The starting design was an antibody Fv, modelled against the cell division protein SepF from an environmental sample (possibly a single domain of it).

Target sequence: MIVHRAVLDDITGIPDILDWLSDGDIVILEMSRLLTAETELKMAVDKIQSFVEADMAGEVIRLGQSRLLLLPSTFDISEGESFAY

Starting design: VH: EVQLVESGGDLVKPGGSLKLSCAASGFTDDWSWESWVRQTPDKRLEWVATILFYGISTYYPDTVKGRFTISRDNAKNTLYLQMSSLKSEDTAMYYCTRRPGAGPESVRATPYWGQGTSVTVSS VL: NIMMTQSPSSLAVSAGEKVTMNCKSSQSIYAKFRKKDVLAWYQQKPGQSPKLLIYWASTRASGVPDRFTGSGSGTDFTLTISSVQTEDLAVYYCHQNYYGAGLTFGGGTKLEIK

Predicted complex (target, then binder):
Amino acid sequence: MIVHRAVLDDITGIPDILDWLSDGDIVILEMSRLLTAETELKMAVDKIQSFVEADMAGEVIRLGQSRLLLLPSTFDISEGESFAY
Amino acid sequence: EVQLVESGGDLVKPGGSLKLSCAASGFTDDWSWESWVRQTPDKRLEWVATILFYGISTYYPDTVKGRFTISRDNAKNTLYLQMSSLKSEDTAMYYCTRRPGAGPESVRATPYWGQGTSVTVSS
Amino acid sequence: NIMMTQSPSSLAVSAGEKVTMNCKSSQSIYAKFRKKDVLAWYQQKPGQSPKLLIYWASTRASGVPDRFTGSGSGTDFTLTISSVQTEDLAVYYCHQNYYGAGLTFGGGTKLEIK
């Protein structure tokens, strides 16, 4: 399990974030560059919510105005995975 | 002070169409998950459709996919369900629901339900 | 495709009696980072919409009386009403929201007061 720190410059960065989450990694995502691009921000938020919470049973947590904590699914890890704190 | 109010339920014939509305007021959260859930005459609760707050991603069970469309108008803070090709098994009380989205205080439960609007599909 | 199975389908008790009803999920609904099962209980009184009673399997929603207790873990969950009141006449539903898009409900338990 890896914790990624990433900056989202535009929606083309989303596939890499989703791949990390699919691998069971945690993502701390900075979206400050999108705050003035309202349409692109809405598309990014919708896509992230859809994948993380609907498709993989993960968590999307807001950390202030521009940052997200993205937690992967716990569905496939119930048998033997531990998280370091 | 929060409220969800459904409207648009009616008696329709098989094969007909109907559009339901759900007006929301008093909510201060964003990034919510909004759904239609129906209650059939035998009192079973059945999920019908879900839409994310920004209105791009939508989800349906196979029983209604292709026949029902969920949408929202954020300016009016209103959720819609467009139903077509209605069948007798679509007869139900239709509730709109809202779940708060992303945040440490969010819960994975559905605390907000409207009063429901009745749809009857009959010859 | 997480199925929710409730039992019994109905029961009748006298006011003041203890009631227990059960809910079983077809697979685990445990949220690892929340350290809680994503299981809710709803009460629907005659002529009303469903009302949230319990979430996270055991947390009472705001305004819910102490006589309502949620318990259980893994795939087996229980709602207990310690001293049934006449106003508790309702159908009770369990519900999982492990995947955020769909809402899967149990078939309900009808509680009648003699």
């Amino acid at each position: 399990m890896i914790v990624h720190r990433a900056v989202l410059d535009d929606i083309t960065g989303i596939p890499d974030i989703l791949d990390w989450l699919s691998d069971g990694d945690i993502v701390i995502l900075e979206m400050s560059r999108l705050l003035t691009a309202e349409t692109e921000l809405k598309m990014a938020v919708d896509k992230i919510q859809s994948f993380v919470e609907a498709d993989m049973a993960g968590e999307v947590i807001r950390l202030g105005q521009s940052r997200l904590l993205l937690l992967p699914s716990t569905f496939d890890i119930s048998e033997g995975e531990s998280f370091a704190y | 002070e929060v409220q969800l109010v459904e409207s648009g339920g009616d008696l329709v014939k098989p094969g007909g169409s109907l559009k339901l509305s759900c007006a929301a007021s008093g909510f201060t959260d964003d990034w919510s998950w909004e759904s239609w859930v129906r209650q059939t005459p035998d009192k079973r609760l059945e999920w019908v459709a879900t839409i994310l707050f920004y209105g791009i991603s939508t989800y349906y069970p196979d029983t209604v996919k292709g026949r029902f469309t969920i949408s929202r108008d954020n300016a009016k803070n209103t959720l819609y369900l467009q139903m077509s090709s209605l069948k007798s098994e679509d007869t139900a009380m239709y509730y709109c629901t809202r779940r708060p989205g992303a945040g440490p205080e969010s819960v994975r439960a559905t605390p907000y339900w409207g009063q429901g609007t009745s749809v009857t599909v009959s010859s | 495709n997480i199925m929710m199975t409730q039992s019994p389908s109905s029961l009748a008790v006298s006011a003041g009696e203890k009631v227990t009803m059960n809910c079983k999920s077809s697979q685990s609904i445990y949220a690892k980072f929340r350290k809680k099962d994503v299981l809710a209980w709803y009460q629907q009184k005659p002529g009303q919409s469903p009302k949230l009673l319990i979430y996270w399997a055991s947390t009472r929603a705001s305004g819910v009386p102490d006589r309502f207790t949620g318990s259980g873990s893994g795939t087996d969950f229980t709602l207990t009403i310690s001293s049934v009141q006449t106003e508790d006449l309702a159908v009770y539903y369990c519900h999982q929201n492990y995947y955020g898009a769909g809402l899967t409900f149990g078939g309900g338990t009808k509680l009648e007061i003699k």

Nothing here was measured: all structures and outcomes came from computational prediction. Residues are numbered sequentially along each chain, not by an antibody scheme.

Heavy-chain CDR-H1 and CDR-H2 lay along a target helix running from Lys42 to Asp55. Heavy-chain Trp31 rested against target Val45, Gln49, Arg62 and Leu68, while heavy-chain Trp33 hydrogen-bonded to target Glu53. On the neighbouring strand, target Arg62 formed a salt bridge with heavy-chain Asp30, and target Glu59 with both heavy-chain Arg108 and light-chain Arg34. The light chain also reached target Ala57, Leu71, Thr74 and Phe75.

Each design below was compared with the working design, the best one up to that point.

## Design 1: light-chain Gln27→Val

In the presence of Gln27→Val, predicted binding appeared essentially unaffected. The CDR-L1 glutamine had only grazed target Phe75, and valine made no lasting contact, so there was probably little to lose at this edge. Glutamine stayed.

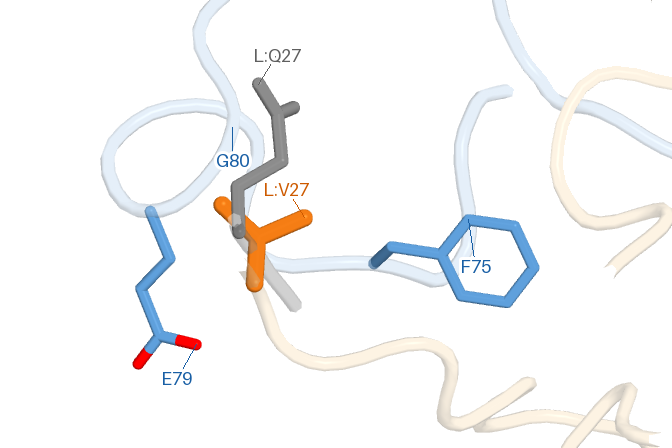
Light-chain Gln27→Val with target Phe75, Glu79 and Gly80; close-ups show the old side chain in gray, the new in orange and target residues in blue. In every panel, a dashed line is a polar contact in that particular model; some don't hold up in repeat predictions, and the text doesn't count them.

## Design 2: heavy-chain Tyr59→Arg

Tyr59→Arg sharply lowered the predicted affinity. In CDR-H2, the tyrosine had hydrogen-bonded to target Ser50 and leaned on Ala54. The variant could not be placed reliably, suggesting that a flexible, charged chain was a poor substitute for a ring against these small residues.

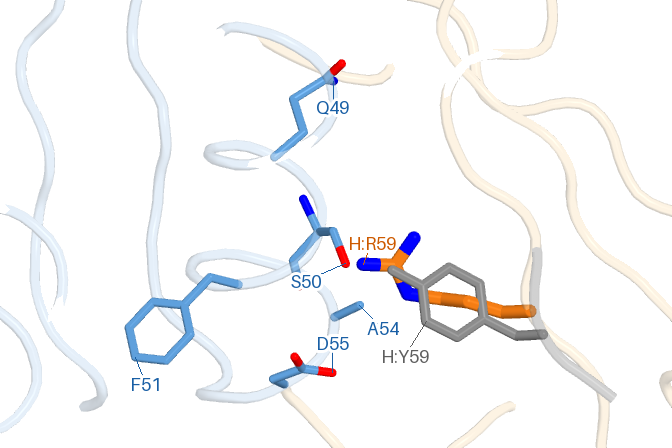
Heavy-chain Tyr59→Arg, laid onto the earlier pose, with target Gln49, Ser50, Phe51, Ala54 and Asp55.

## Design 3: heavy-chain Gly103→Val

Gly103→Val conferred improved binding in the model. The CDR-H3 glycine had brushed target Val60, Ile61 and Arg62, and valine brushed only Val60, while light-chain Phe33 gained contact with target Phe75. These small shifts hardly explain the gain, though valine may have stiffened the loop. This became the working design.

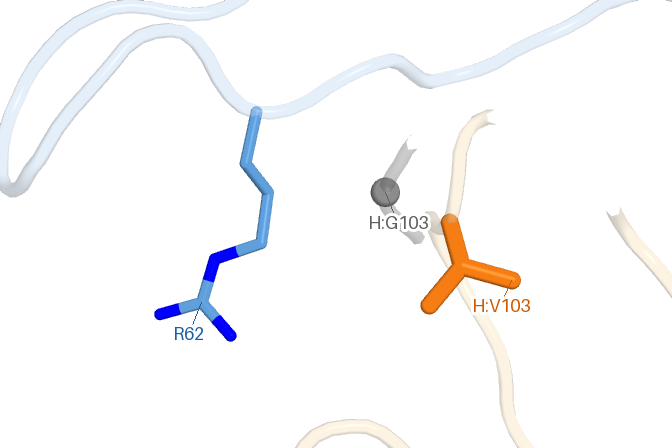
Heavy-chain Gly103→Val with target Arg62.

## Design 4: heavy-chain Tyr59→Met

According to the prediction, the Tyr59→Met variant bound far worse than the working design. The hydrogen bond to target Ser50 disappeared, methionine found no steady partner, and heavy-chain Trp31 lost its packing against target Gln49. Hydrophobicity alone apparently could not replace tyrosine.

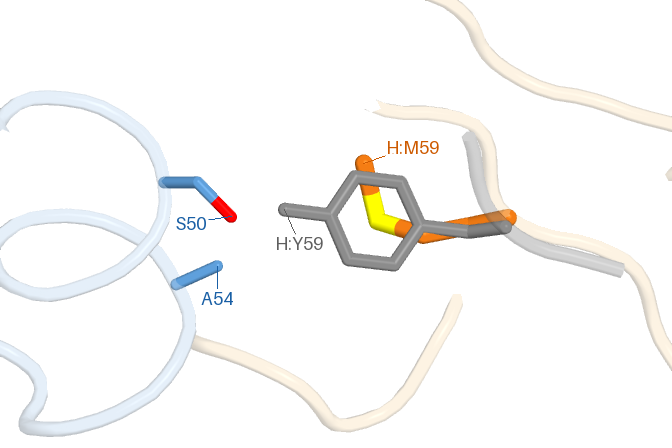
Heavy-chain Tyr59→Met with target Ser50 and Ala54.

## Design 5: heavy-chain Tyr54→Asp

Modelled with Tyr54→Asp, the antibody seemed a much weaker binder. This CDR-H2 tyrosine had covered target Lys42 and Val45, and the variant had no trustworthy pose. Although aspartate might have paired with the lysine, repulsion from nearby target Asp46 plausibly mattered more.

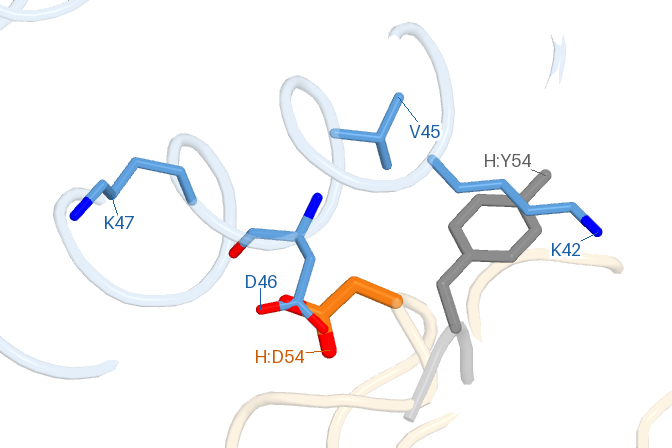
Heavy-chain Tyr54→Asp, laid onto the earlier pose, with target Lys42, Val45, Asp46 and Lys47.

## Design 6: heavy-chain Leu52→Ile

With Leu52→Ile, binding dropped steeply, per the model. Leucine in CDR-H2 had nestled against target Asp46, Gln49 and Ser50, whereas the variant's placement was uncertain. Isoleucine is the same size but branches closer to the backbone, so shape probably mattered here.

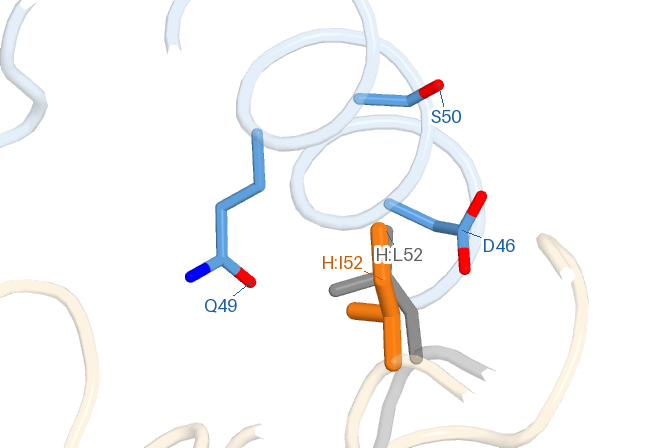
Heavy-chain Leu52→Ile with target Asp46, Gln49 and Ser50.

## Design 7: heavy-chain Tyr59→Asp

In the presence of Tyr59→Asp, predicted binding was greatly diminished. Tyrosine had reached target Ser50; with the short, acidic replacement, no dependable complex emerged. Positive, neutral and negative substitutes had all fared badly, pointing to the ring's size and shape as the likely requirement.

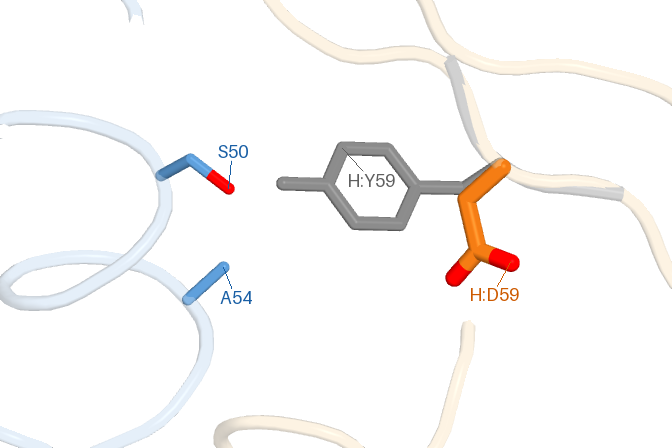
Heavy-chain Tyr59→Asp, laid onto the earlier pose, with target Ser50 and Ala54.

## Design 8: light-chain Lys36→Arg

Lys36→Arg neither raised nor lowered the predicted affinity appreciably. Neither side chain at this CDR-L1 position held a steady target contact, and the charge was preserved. Lysine stayed.

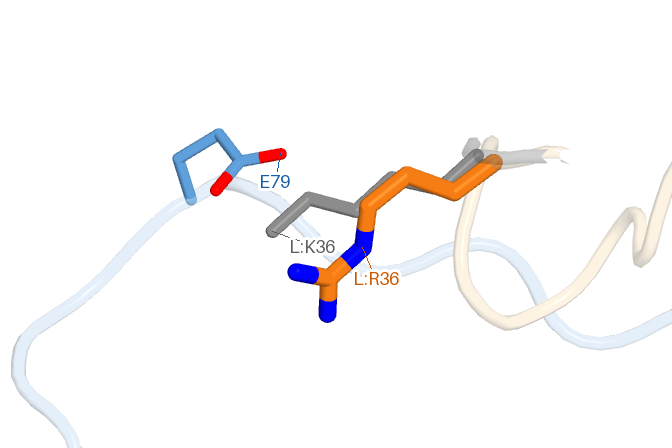
Light-chain Lys36→Arg with target Glu79.

## Design 9: heavy-chain Arg108→Asp

Judged against the working design, Arg108→Asp conferred much poorer computed binding. In that design, the CDR-H3 arginine only skimmed target Glu53, and aspartate made no stable contact. So small a loss does not explain the drop, but placing negative charge near target Glu53 and Glu59 might.

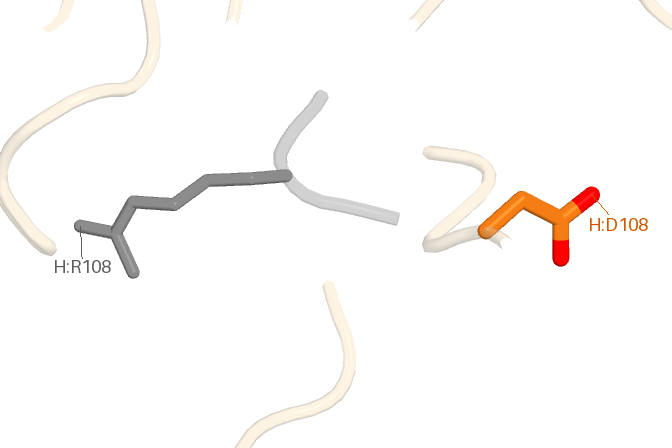
Heavy-chain Arg108→Asp, with the old binder laid onto the new pose and no target residue close enough to draw.

## Design 10: heavy-chain Gly101→Leu

The Gly101→Leu variant was predicted to bind far worse. The CDR-H3 glycine had lightly touched target Gln49 and Glu53, and with leucine the model found no convincing arrangement. There may have been no room for a bulky side chain.

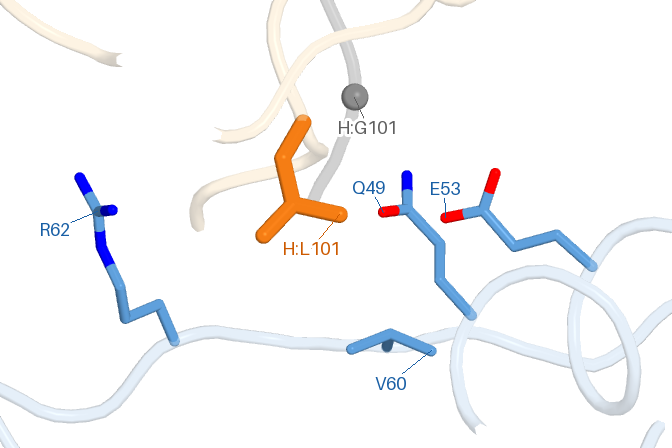
Heavy-chain Gly101→Leu with target Gln49, Glu53, Val60 and Arg62.

## Design 11: heavy-chain Gly101→Ser

Modelled with Gly101→Ser, the antibody seemed a weaker binder. Serine lost glycine's light contacts with target Gln49 and Glu53. Heavy-chain Arg99 gained a salt bridge to target Glu53 and light-chain Lys32 met target Thr74, but heavy-chain Ala102 left target Val60 and light-chain Phe33 left target Ile77. Even a small side chain apparently disturbed the fit, though less than leucine had.

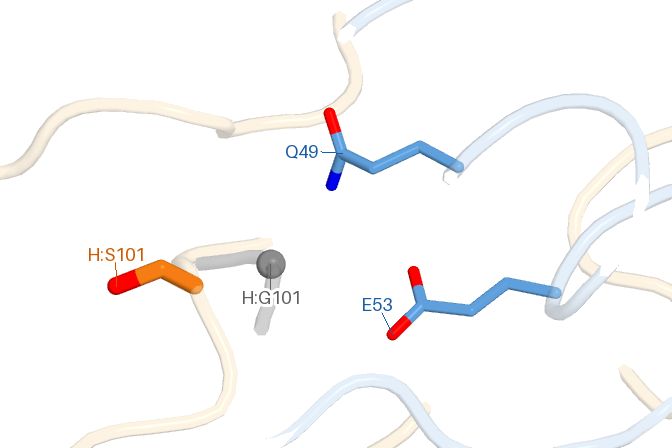
Heavy-chain Gly101→Ser with target Gln49 and Glu53.

## Design 12: heavy-chain Arg108→Lys

With Arg108→Lys, modelled binding held roughly steady. Lysine grazed target Ala57 and Gly58 instead of Glu53. Light-chain Tyr98 gained contact with target Ala57, while light-chain Phe33 lost target Phe75. Set beside the aspartate result, this suggested that charge mattered more than exact shape. Arginine stayed.

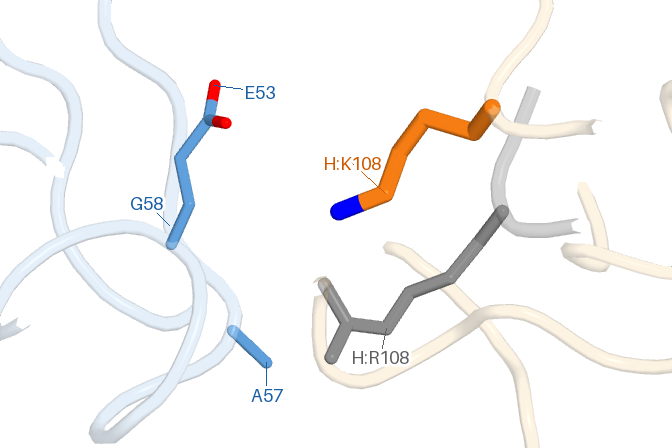
Heavy-chain Arg108→Lys with target Glu53, Ala57 and Gly58.

## Design 13: heavy-chain Tyr54→Thr

In the presence of Tyr54→Thr, predicted binding was enhanced. Where tyrosine had covered target Lys42 and Val45, threonine sat against Asp46 and hydrogen-bonded to it. Heavy-chain Phe53 now reached target Val45, and heavy-chain Trp33 reached target Ser50. Two hydrogen bonds were lost, from the heavy-chain Ile56 backbone to target Asp46 and from heavy-chain Tyr59 to target Ser50.

A small, neutral donor apparently suited the carboxylate that aspartate would have repelled. The result also implied that Tyr59 offered more than its hydrogen bond. Threonine joined Val103 in the working design.

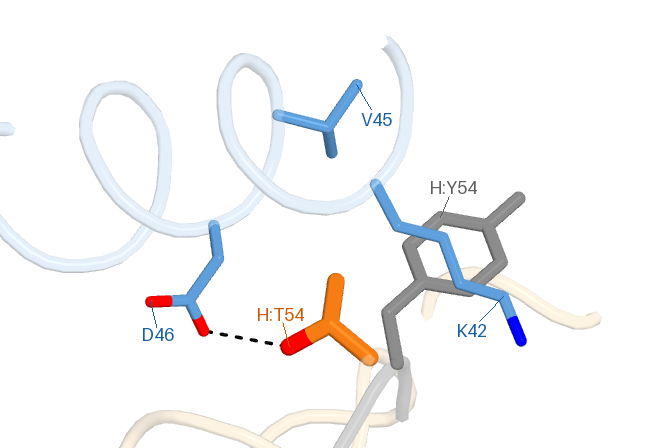
Heavy-chain Tyr54→Thr with target Lys42, Val45 and Asp46.

## Design 14: heavy-chain Ser57→Arg

Ser57→Arg lowered the predicted affinity. The CDR-H2 serine had hydrogen-bonded to target Asp46 and Ser50. Arginine kept the backbone bond to Asp46, lay against Ser50 and formed a salt bridge with target Asp55, while heavy-chain Ala102 gained a backbone bond to target Arg62. These additions seemingly did not repay the loss of serine's short side-chain hydrogen bonds.

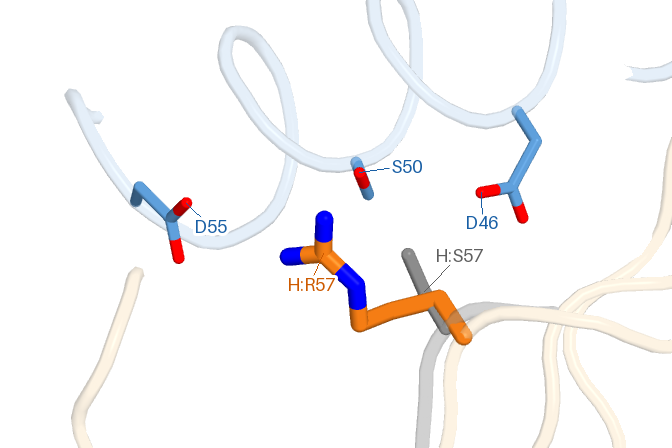
Heavy-chain Ser57→Arg with target Asp46, Ser50 and Asp55.

## Design 15: light-chain Tyr99→Arg

Judged against the working design, Tyr99→Arg improved computed binding. The CDR-L3 tyrosine had rested on target Met56 and Ala57. Arginine lay against Ala54 and Ala57 and hydrogen-bonded to the Ala54 backbone, although light-chain Gly100 lost its own bond there. Exposed carbonyls at the end of a helix welcome positive donors, which may explain the gain.

In the heavy chain, Arg108 regained its salt bridge to target Glu59, Trp33 met target Gln49, and Ala102 formed a backbone bond with target Arg62. The mutation was carried forward.

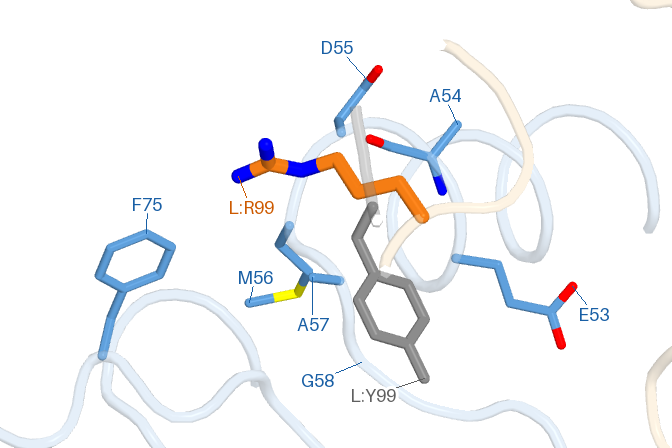
Light-chain Tyr99→Arg with target Glu53, Ala54, Asp55, Met56, Ala57, Gly58 and Phe75.

## Design 16: heavy-chain Leu52→Gln

According to the prediction, the Leu52→Gln variant bound worse than the working design. Glutamine kept leucine's contact with target Asp46 and replaced its packing against Gln49 with a hydrogen bond. However, the hydrogen bonds from heavy-chain Thr54 to target Asp46 and from light-chain Arg99 to target Ala54 were lost. As with isoleucine, departing from leucine's shape seemed to unsettle the interface.

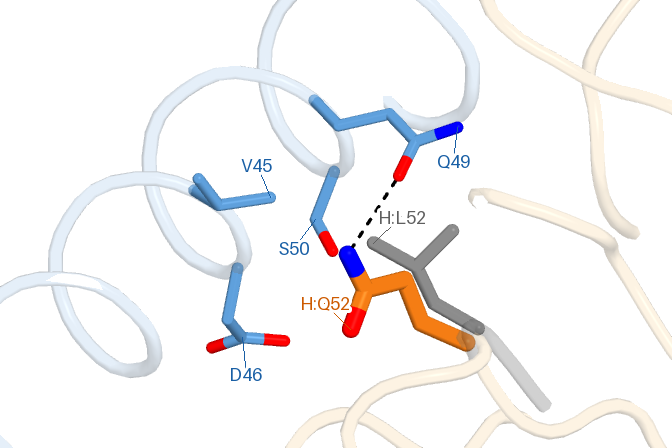
Heavy-chain Leu52→Gln with target Val45, Asp46, Gln49 and Ser50.

## The final design

Design 15 was the best overall, combining heavy-chain Gly103→Val/Tyr54→Thr with light-chain Tyr99→Arg. It was predicted to bind far better than the starting design, with a confidently modelled interface.

Final design: VH: EVQLVESGGDLVKPGGSLKLSCAASGFTDDWSWESWVRQTPDKRLEWVATILFTGISTYYPDTVKGRFTISRDNAKNTLYLQMSSLKSEDTAMYYCTRRPGAVPESVRATPYWGQGTSVTVSS VL: NIMMTQSPSSLAVSAGEKVTMNCKSSQSIYAKFRKKDVLAWYQQKPGQSPKLLIYWASTRASGVPDRFTGSGSGTDFTLTISSVQTEDLAVYYCHQNYRGAGLTFGGGTKLEIK

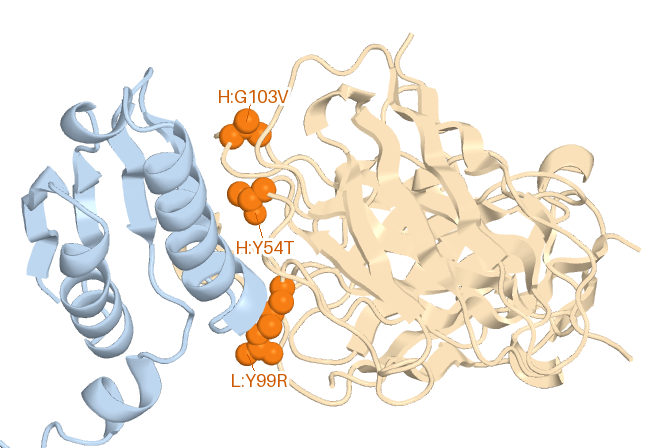
The final complex, with the target in pale blue, the binder in pale orange and the side chains that differ from the start as orange spheres.

## What this target wants

Along the target helix, the predictions favored closely fitted heavy-chain residues: leucine at 52, tyrosine at 59, and small hydroxyl side chains at 54 and 57 facing target Asp46. In CDR-H3, they favored glycine at 101, valine over glycine at 103, and positive charge at 108. Light-chain position 99 did better with arginine reaching the helix end, whereas light-chain 27 and 36 were indifferent to the mutations tried.

Heavy-chain Trp31 and Trp33 supplied broad packing, and heavy-chain Asp30 and light-chain Arg34 paired with target Arg62 and Glu59, though none of these was tested by mutation.

The predictions argued against acidic residues near the target's carboxylates, added bulk at heavy-chain 101, and replacing heavy-chain Leu52 or Tyr59. They also disfavored trading a snug existing contact for a new salt bridge or hydrogen bond at heavy-chain 57 or 52.